Designing a small binder for the edge of a thioredoxin fold

How does a small protein grip a surface that mixes exposed backbone, positive charge and greasy side chains? The backbone needs hydrogen-bond partners, the arginines are costly to pull out of water, and the nonpolar patches need a close fit. That is the problem posed by this site on a protein of the thiol-disulfide isomerase and thioredoxin family, from the Terrabacteria group. All structures and binding effects here are computed, and none is measured.

Target sequence: MPLRMGTPLPELTGATEWINGEVTREQLLGSPVLVHFFAKSCPICHDNMPTVAEWRDRYADLGLKVVAIHMPREQSDTDLEAVRADIEALGIKEPCAIDNLHAIGERFENQLWPAYYVFDAEGVMRGRAGGYAGLRMIEPILKRVLGVEEATV

Starting binder: DDDMEYLSVHVPSLNGKIEMINFEKDYKTGKLTVRHVKTPDDMKEITDPKEIKHYKEFYKKNFGIQ

The 66-residue binder lays its first strand alongside target residues R126 to G130, while other side chains reach target Y132 and a nearby helix. Each variant is built on the current lead and compared with it. Residues belong to the binder unless marked as the target's.

1. What happens with K25L and H36N? Both positions lie in strands and make no lasting contact with the target. Prediction: the pair is neutral, and the starting design stays. The new side chains also remain clear of the target, which probably explains the indifference, although D2 and Y6 each lose a nonpolar contact.

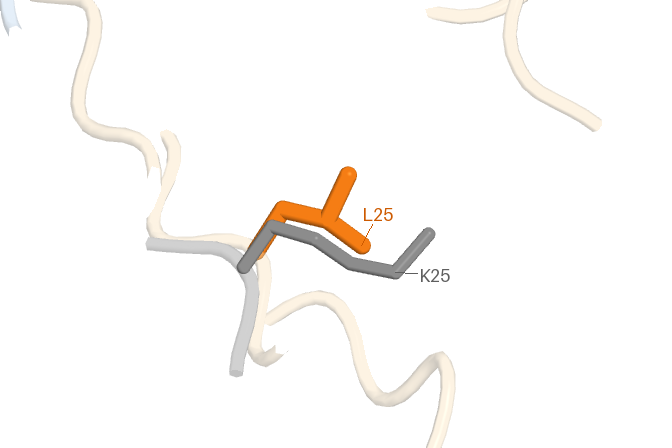
K25L, with no target residue near enough to draw; close-ups show old side chains in gray, new ones in orange and target residues in blue. Dashes in these pictures mark polar contacts in a single prediction; only those that persist from model to model count as bonds in the text.

2. How do Y27L and F63I fare? Y27, in a loop, rests against target M5, while helical F63 has no regular partner. Prediction: the variant comes out behind and is dropped. It has no reliable modelled placement. Leucine may cover the methionine less well than a ring does, but F63I could also contribute.

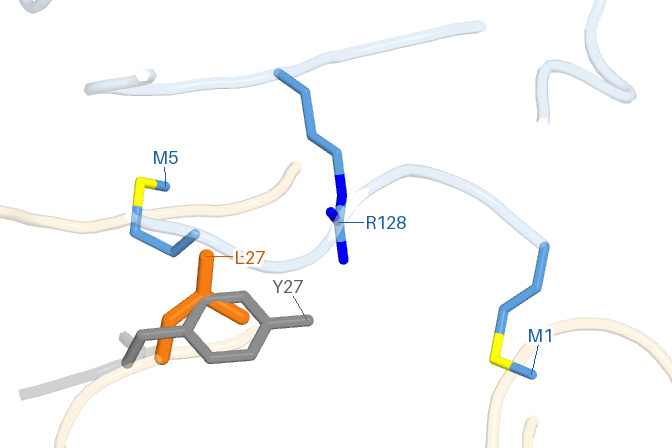
Y27L with target M1, M5 and R128.

3. What about D2F with S8A? D2, in the opening loop, forms a salt bridge with target R126. S8, in the first strand, hydrogen-bonds through its backbone to target G130 and Y132, and through its hydroxyl to the backbone of target A133. Prediction: the pair is deleterious. F2 reaches target I141 and R144, but the salt bridge and hydroxyl bond disappear, as does D3's backbone bond to target R126. Together, these losses may outweigh the new packing.

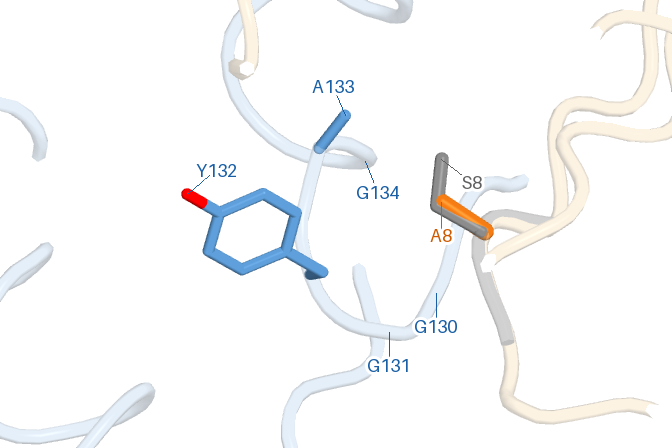
S8A with target residues G130 to G134.

4. Do S8T and F63M make a difference? S8 also nestles against target Y132 and A133, and F63 lies outside the interface. Prediction: the variant finishes level, so the lead is unchanged. T8 keeps the backbone bonds and packing, while M63 grazes target P2. The hydroxyl bond to target A133 is absent, suggesting that it is dispensable.

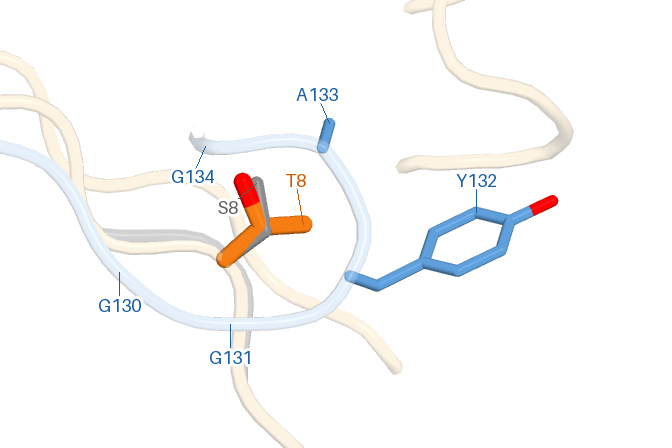
S8T with target residues G130 to G134.

5. What follows from M4S and D41E? M4, in the first strand, makes backbone bonds to target R126 and R128 and touches target I141. D41, in a loop, pairs with target R136. Prediction: binding is sharply diminished, with no dependable arrangement of the complex. Serine offers little surface to cover the target, and the longer glutamate may misplace its charge, but the effects cannot be separated.

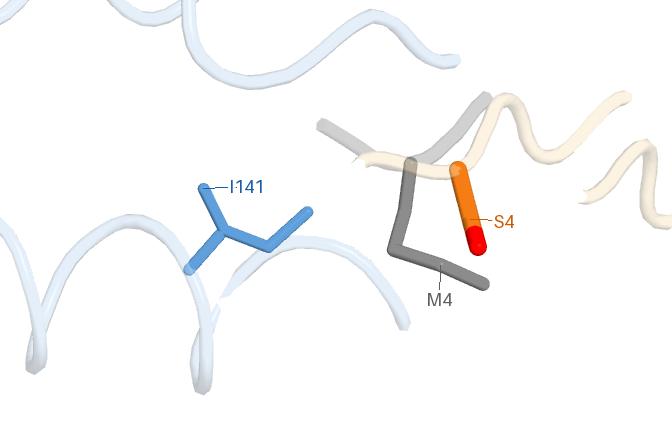
M4S with target I141.

6. How does the opening loop respond to D2L and D3Y? Both aspartates form salt bridges with target R126, and D3 also bonds to its backbone and touches target M5. Prediction: the pair is beneficial and becomes the current lead. L2 lies against target I141 and R144, while Y3 contacts target M5 and hydrogen-bonds to target R126. Added nonpolar burial plausibly repays the lost charge pairs, though neither mutation can be credited alone.

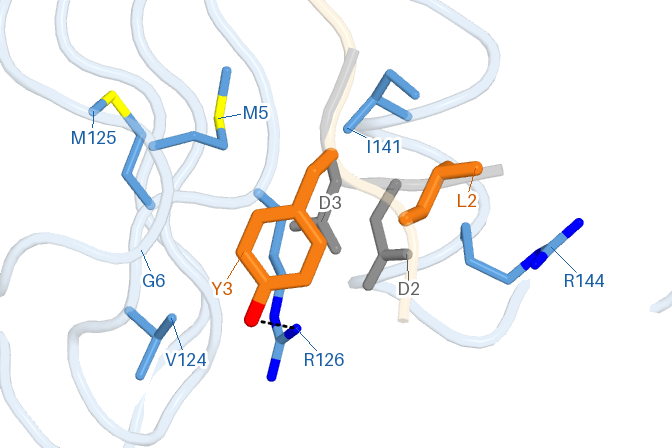
D2L and D3Y with target M5, G6, V124, M125, R126, I141 and R144.

7. What do E5D and S8D do to the first strand? E5 forms a salt bridge with target R128, and S8 sits against target Y132 and A133. Prediction: the variant falls far behind. No convincing complex emerges. Aspartate is generally a poor strand former, and it may be too short at position 5 or awkwardly charged at position 8.

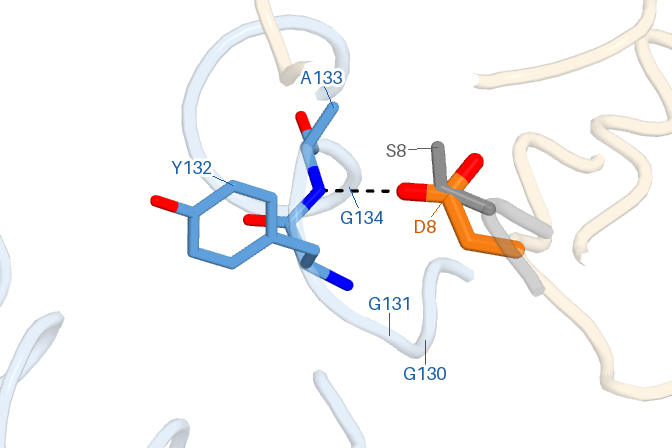
S8D with target residues G130 to G134.

8. What is the effect of D1W and L2M? D1 now pairs with target R126, and L2 touches target I141 and R144. Prediction: the combination is strongly deleterious. M2 keeps leucine's partners, and W1 leans on target R126 without a salt bridge. Losing the opening loop's remaining acid may matter, although the more flexible methionine could share the blame.

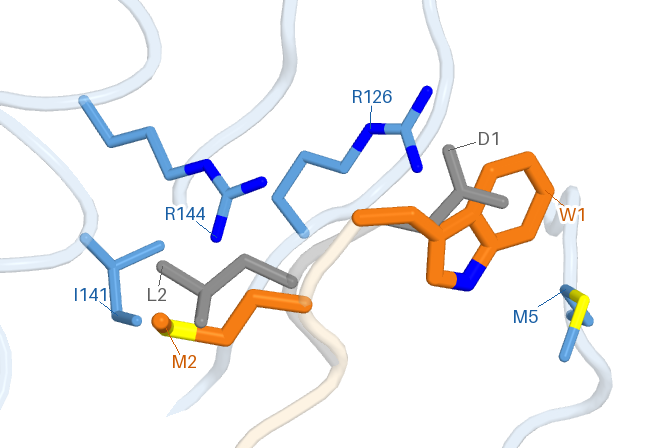
D1W and L2M with target M5, R126, I141 and R144.

9. Where do E5P and F63Q leave the design? E5 pairs with target R128, while F63 only brushes target P2. Prediction: binding drops steeply, and the binder's position becomes uncertain. Proline has neither a charge nor a backbone NH, so it probably disturbs both the salt bridge and the strand. F63Q may also unsettle the binder's helix.

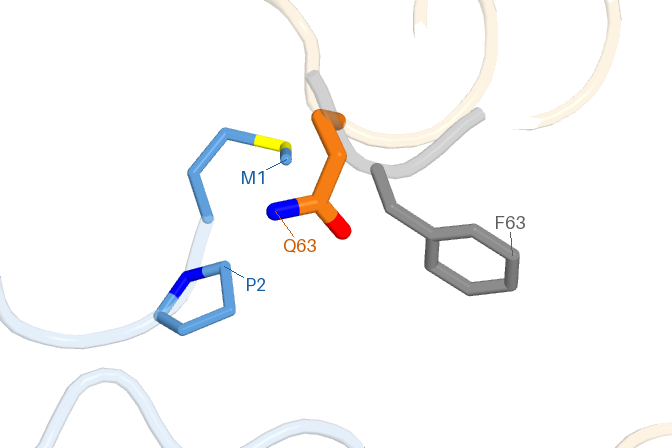
F63Q with target M1 and P2, the variant laid onto the earlier design's pose.

10. How do M4Y and D41T compare with the lead? M4 joins the strand pairing and touches target I141, and D41 pairs with target R136. Prediction: they come out well behind. Y4 preserves methionine's contacts, whereas T41 no longer engages the target. The missing salt bridge is the visible loss, but the ring could also fit poorly.

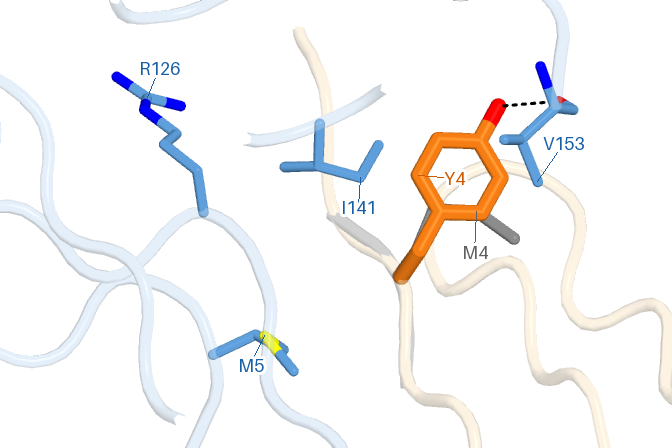
M4Y with target M5, R126, I141 and V153.

11. What comes of E5Q and S8G? E5 holds target R128, and S8 bonds to target G130 and Y132. Prediction: the pair greatly diminishes binding. The model offers no trustworthy placement. Glutamine keeps the length but removes the charge, and glycine loosens the backbone, so both ends of the pairing may suffer.

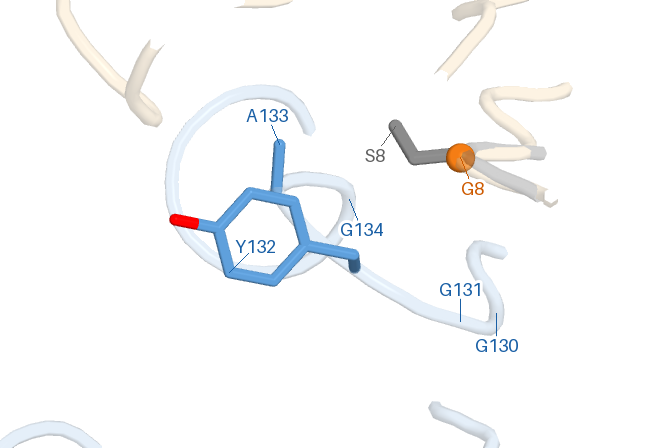
S8G with target residues G130 to G134.

12. What happens when Y3D accompanies N22L? Y3 touches target M5 and R126, while N22, in the second strand, skims target M137. Prediction: binding is boosted, and this variant takes over as the current lead. D3 regains its salt bridge and backbone bond with target R126, and L22 settles against target A133 and M137. Either gain may offset the losses elsewhere, which include M4's backbone bond to target R126.

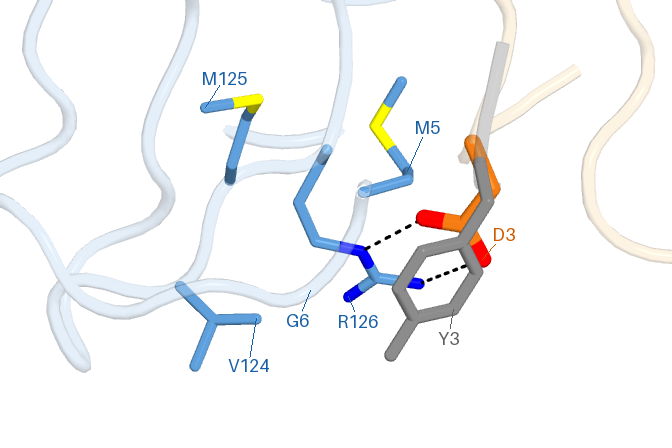
Y3D with target M5, G6, V124, M125 and R126.

13. How about D3E with T39I? D3 engages target R126 and M5, and T39, in the third strand, lightly contacts target Y132. Prediction: the variant trails by a wide margin, with no credible docked structure. Glutamate's extra carbon may upset the charge pairing, but since tyrosine is tolerated at position 3, size alone is an unlikely cause. T39I could be responsible.

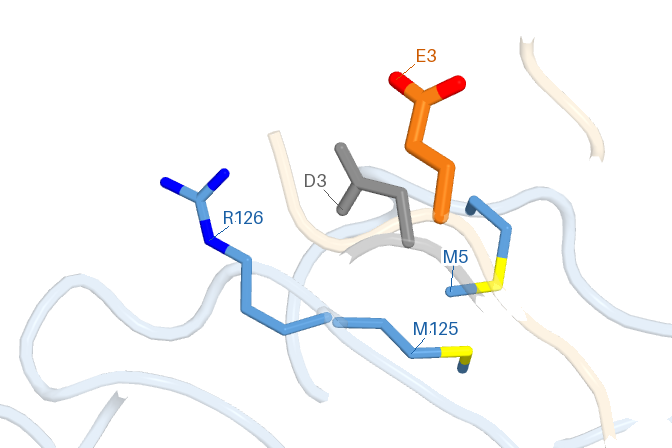
D3E with target M5, M125 and R126.

14. What do M4R and H10Q bring? M4 bonds to the backbone of target R128 and touches target I141. H10, further along the strand, has no persistent partner. Prediction: the variant comes out ahead and becomes the current lead. R4 keeps the backbone bond but leaves target I141, Q10 stays unengaged, and Y6 regains contact with target A129. These small shifts do not readily explain the gain.

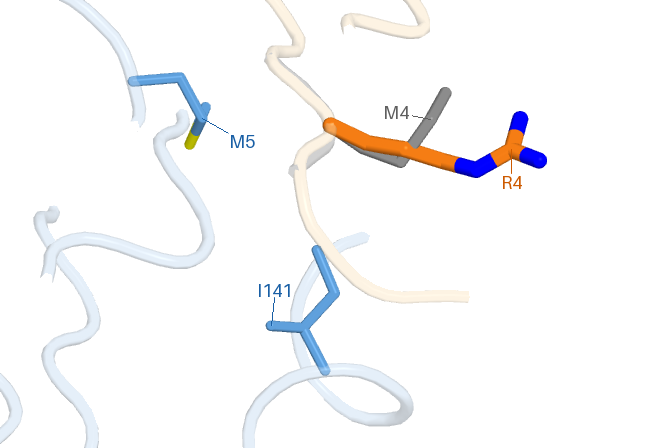
M4R with target M5 and I141.

15. What results from S8E and K38G? S8 sits against target Y132 and A133, and K38, in the third strand, just reaches target Y132. Prediction: the pair is highly deleterious. The binder adopts a different pose, with E8 pairing with target R128 and G38 glancing off target R4. A long, charged side chain may not fit serine's niche, and glycine may weaken the third strand.

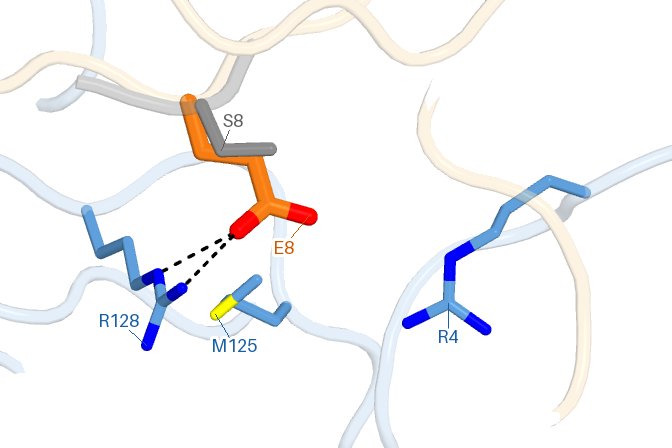
S8E with target R4, M125 and R128, the old binder laid onto the new pose.

16. How do L2E and E5F play out? L2 contacts target R126, I141 and R144, while E5 pairs with target R128. Prediction: binding is much diminished. F5 spreads across target L112, R128 and A129, but E2 only grazes target M5. The salt bridges from D1, D3 and position 5 all vanish, and the new nonpolar contacts apparently cannot compensate.

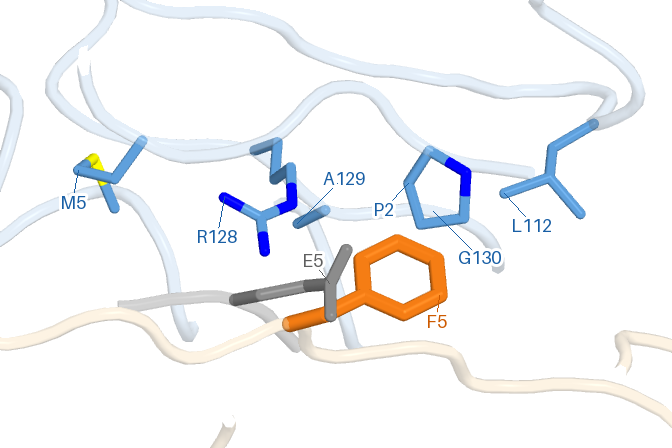
E5F with target P2, M5, L112, R128, A129 and G130.

17. What is the verdict on R4Q and G64I? R4 bonds to the backbone of target R128, and G64, near the binder's tail, brushes target M1. Prediction: the variant comes out behind. Q4 keeps the bond and adds contact with target I141, while I64 remains peripheral. The contacts leave this decline unexplained.

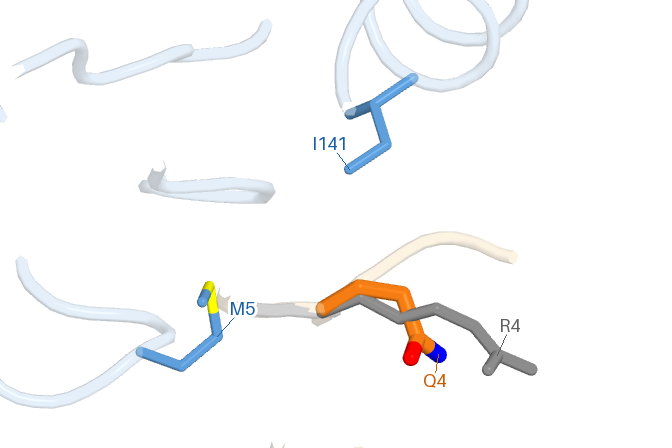
R4Q with target M5 and I141.

18. What happens on reverting with R4M and L22N? R4 contributes its backbone bond, and L22 covers target A133 and M137. Prediction: the change is neutral, and the current lead stands. M4 keeps the bond, N22 only skims target M137, and L7 and V9 pick up target L112. Neither R4 nor L22 appears essential, though opposing effects could cancel.

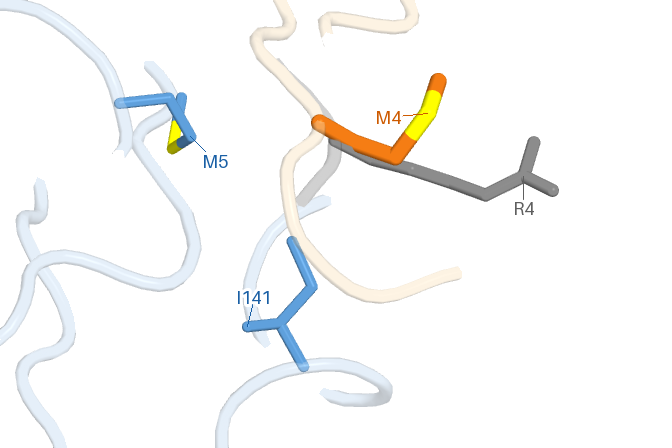
R4M with target M5 and I141.

19. How do D1Y and Y27F perform? D1 now forms a salt bridge with target R144, and Y27 rests on target M5. Prediction: the pair is deleterious and is set aside. F27 keeps its partner, while Y1 touches target R144 without pairing charges. The lost salt bridge is a plausible cause, though Y27's hydroxyl may also matter.

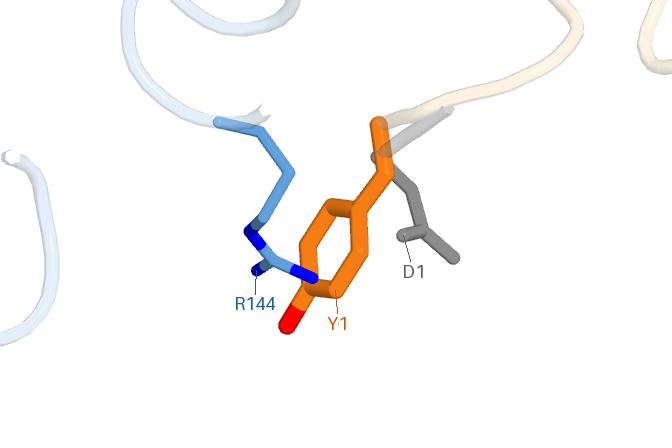
D1Y with target R144.

The best design is variant 14, which carries D2L, M4R, H10Q and N22L. It comes out far ahead of the start in the prediction, with a confidently modelled interface.

Final binder: DLDREYLSVQVPSLNGKIEMILFEKDYKTGKLTVRHVKTPDDMKEITDPKEIKHYKEFYKKNFGIQ

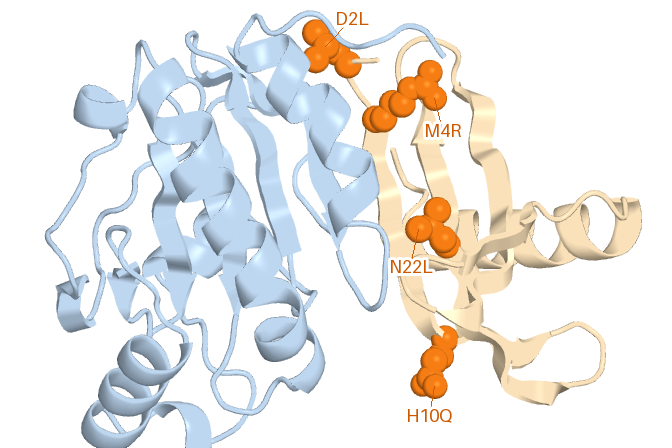
The final complex, with the target in pale blue, the binder in pale orange and side chains that differ from the start as orange spheres.

What does this target want? The predictions favor an intact edge strand, with backbone bonds from binder positions 4, 6 and 8 to target R128, G130 and Y132. Position 8 suits serine or threonine, and position 4 arginine or methionine. Acids meet the target's arginines: D1 with R144, D3 with R126 and E5 with R128.

Nonpolar contacts complete the modelled interface. Leucine at position 2 covers target I141, and Y6, L22 and M43 gather around target M137. M20, V37 and P40 meet target Y132, and Y27 rests on target M5.

Because the mutations come in pairs, individual blame remains uncertain. Still, the predictions argue against replacing E5, putting an acid or glycine at position 8, swapping D1 for an aromatic ring, or changing positions 4 and 41 together.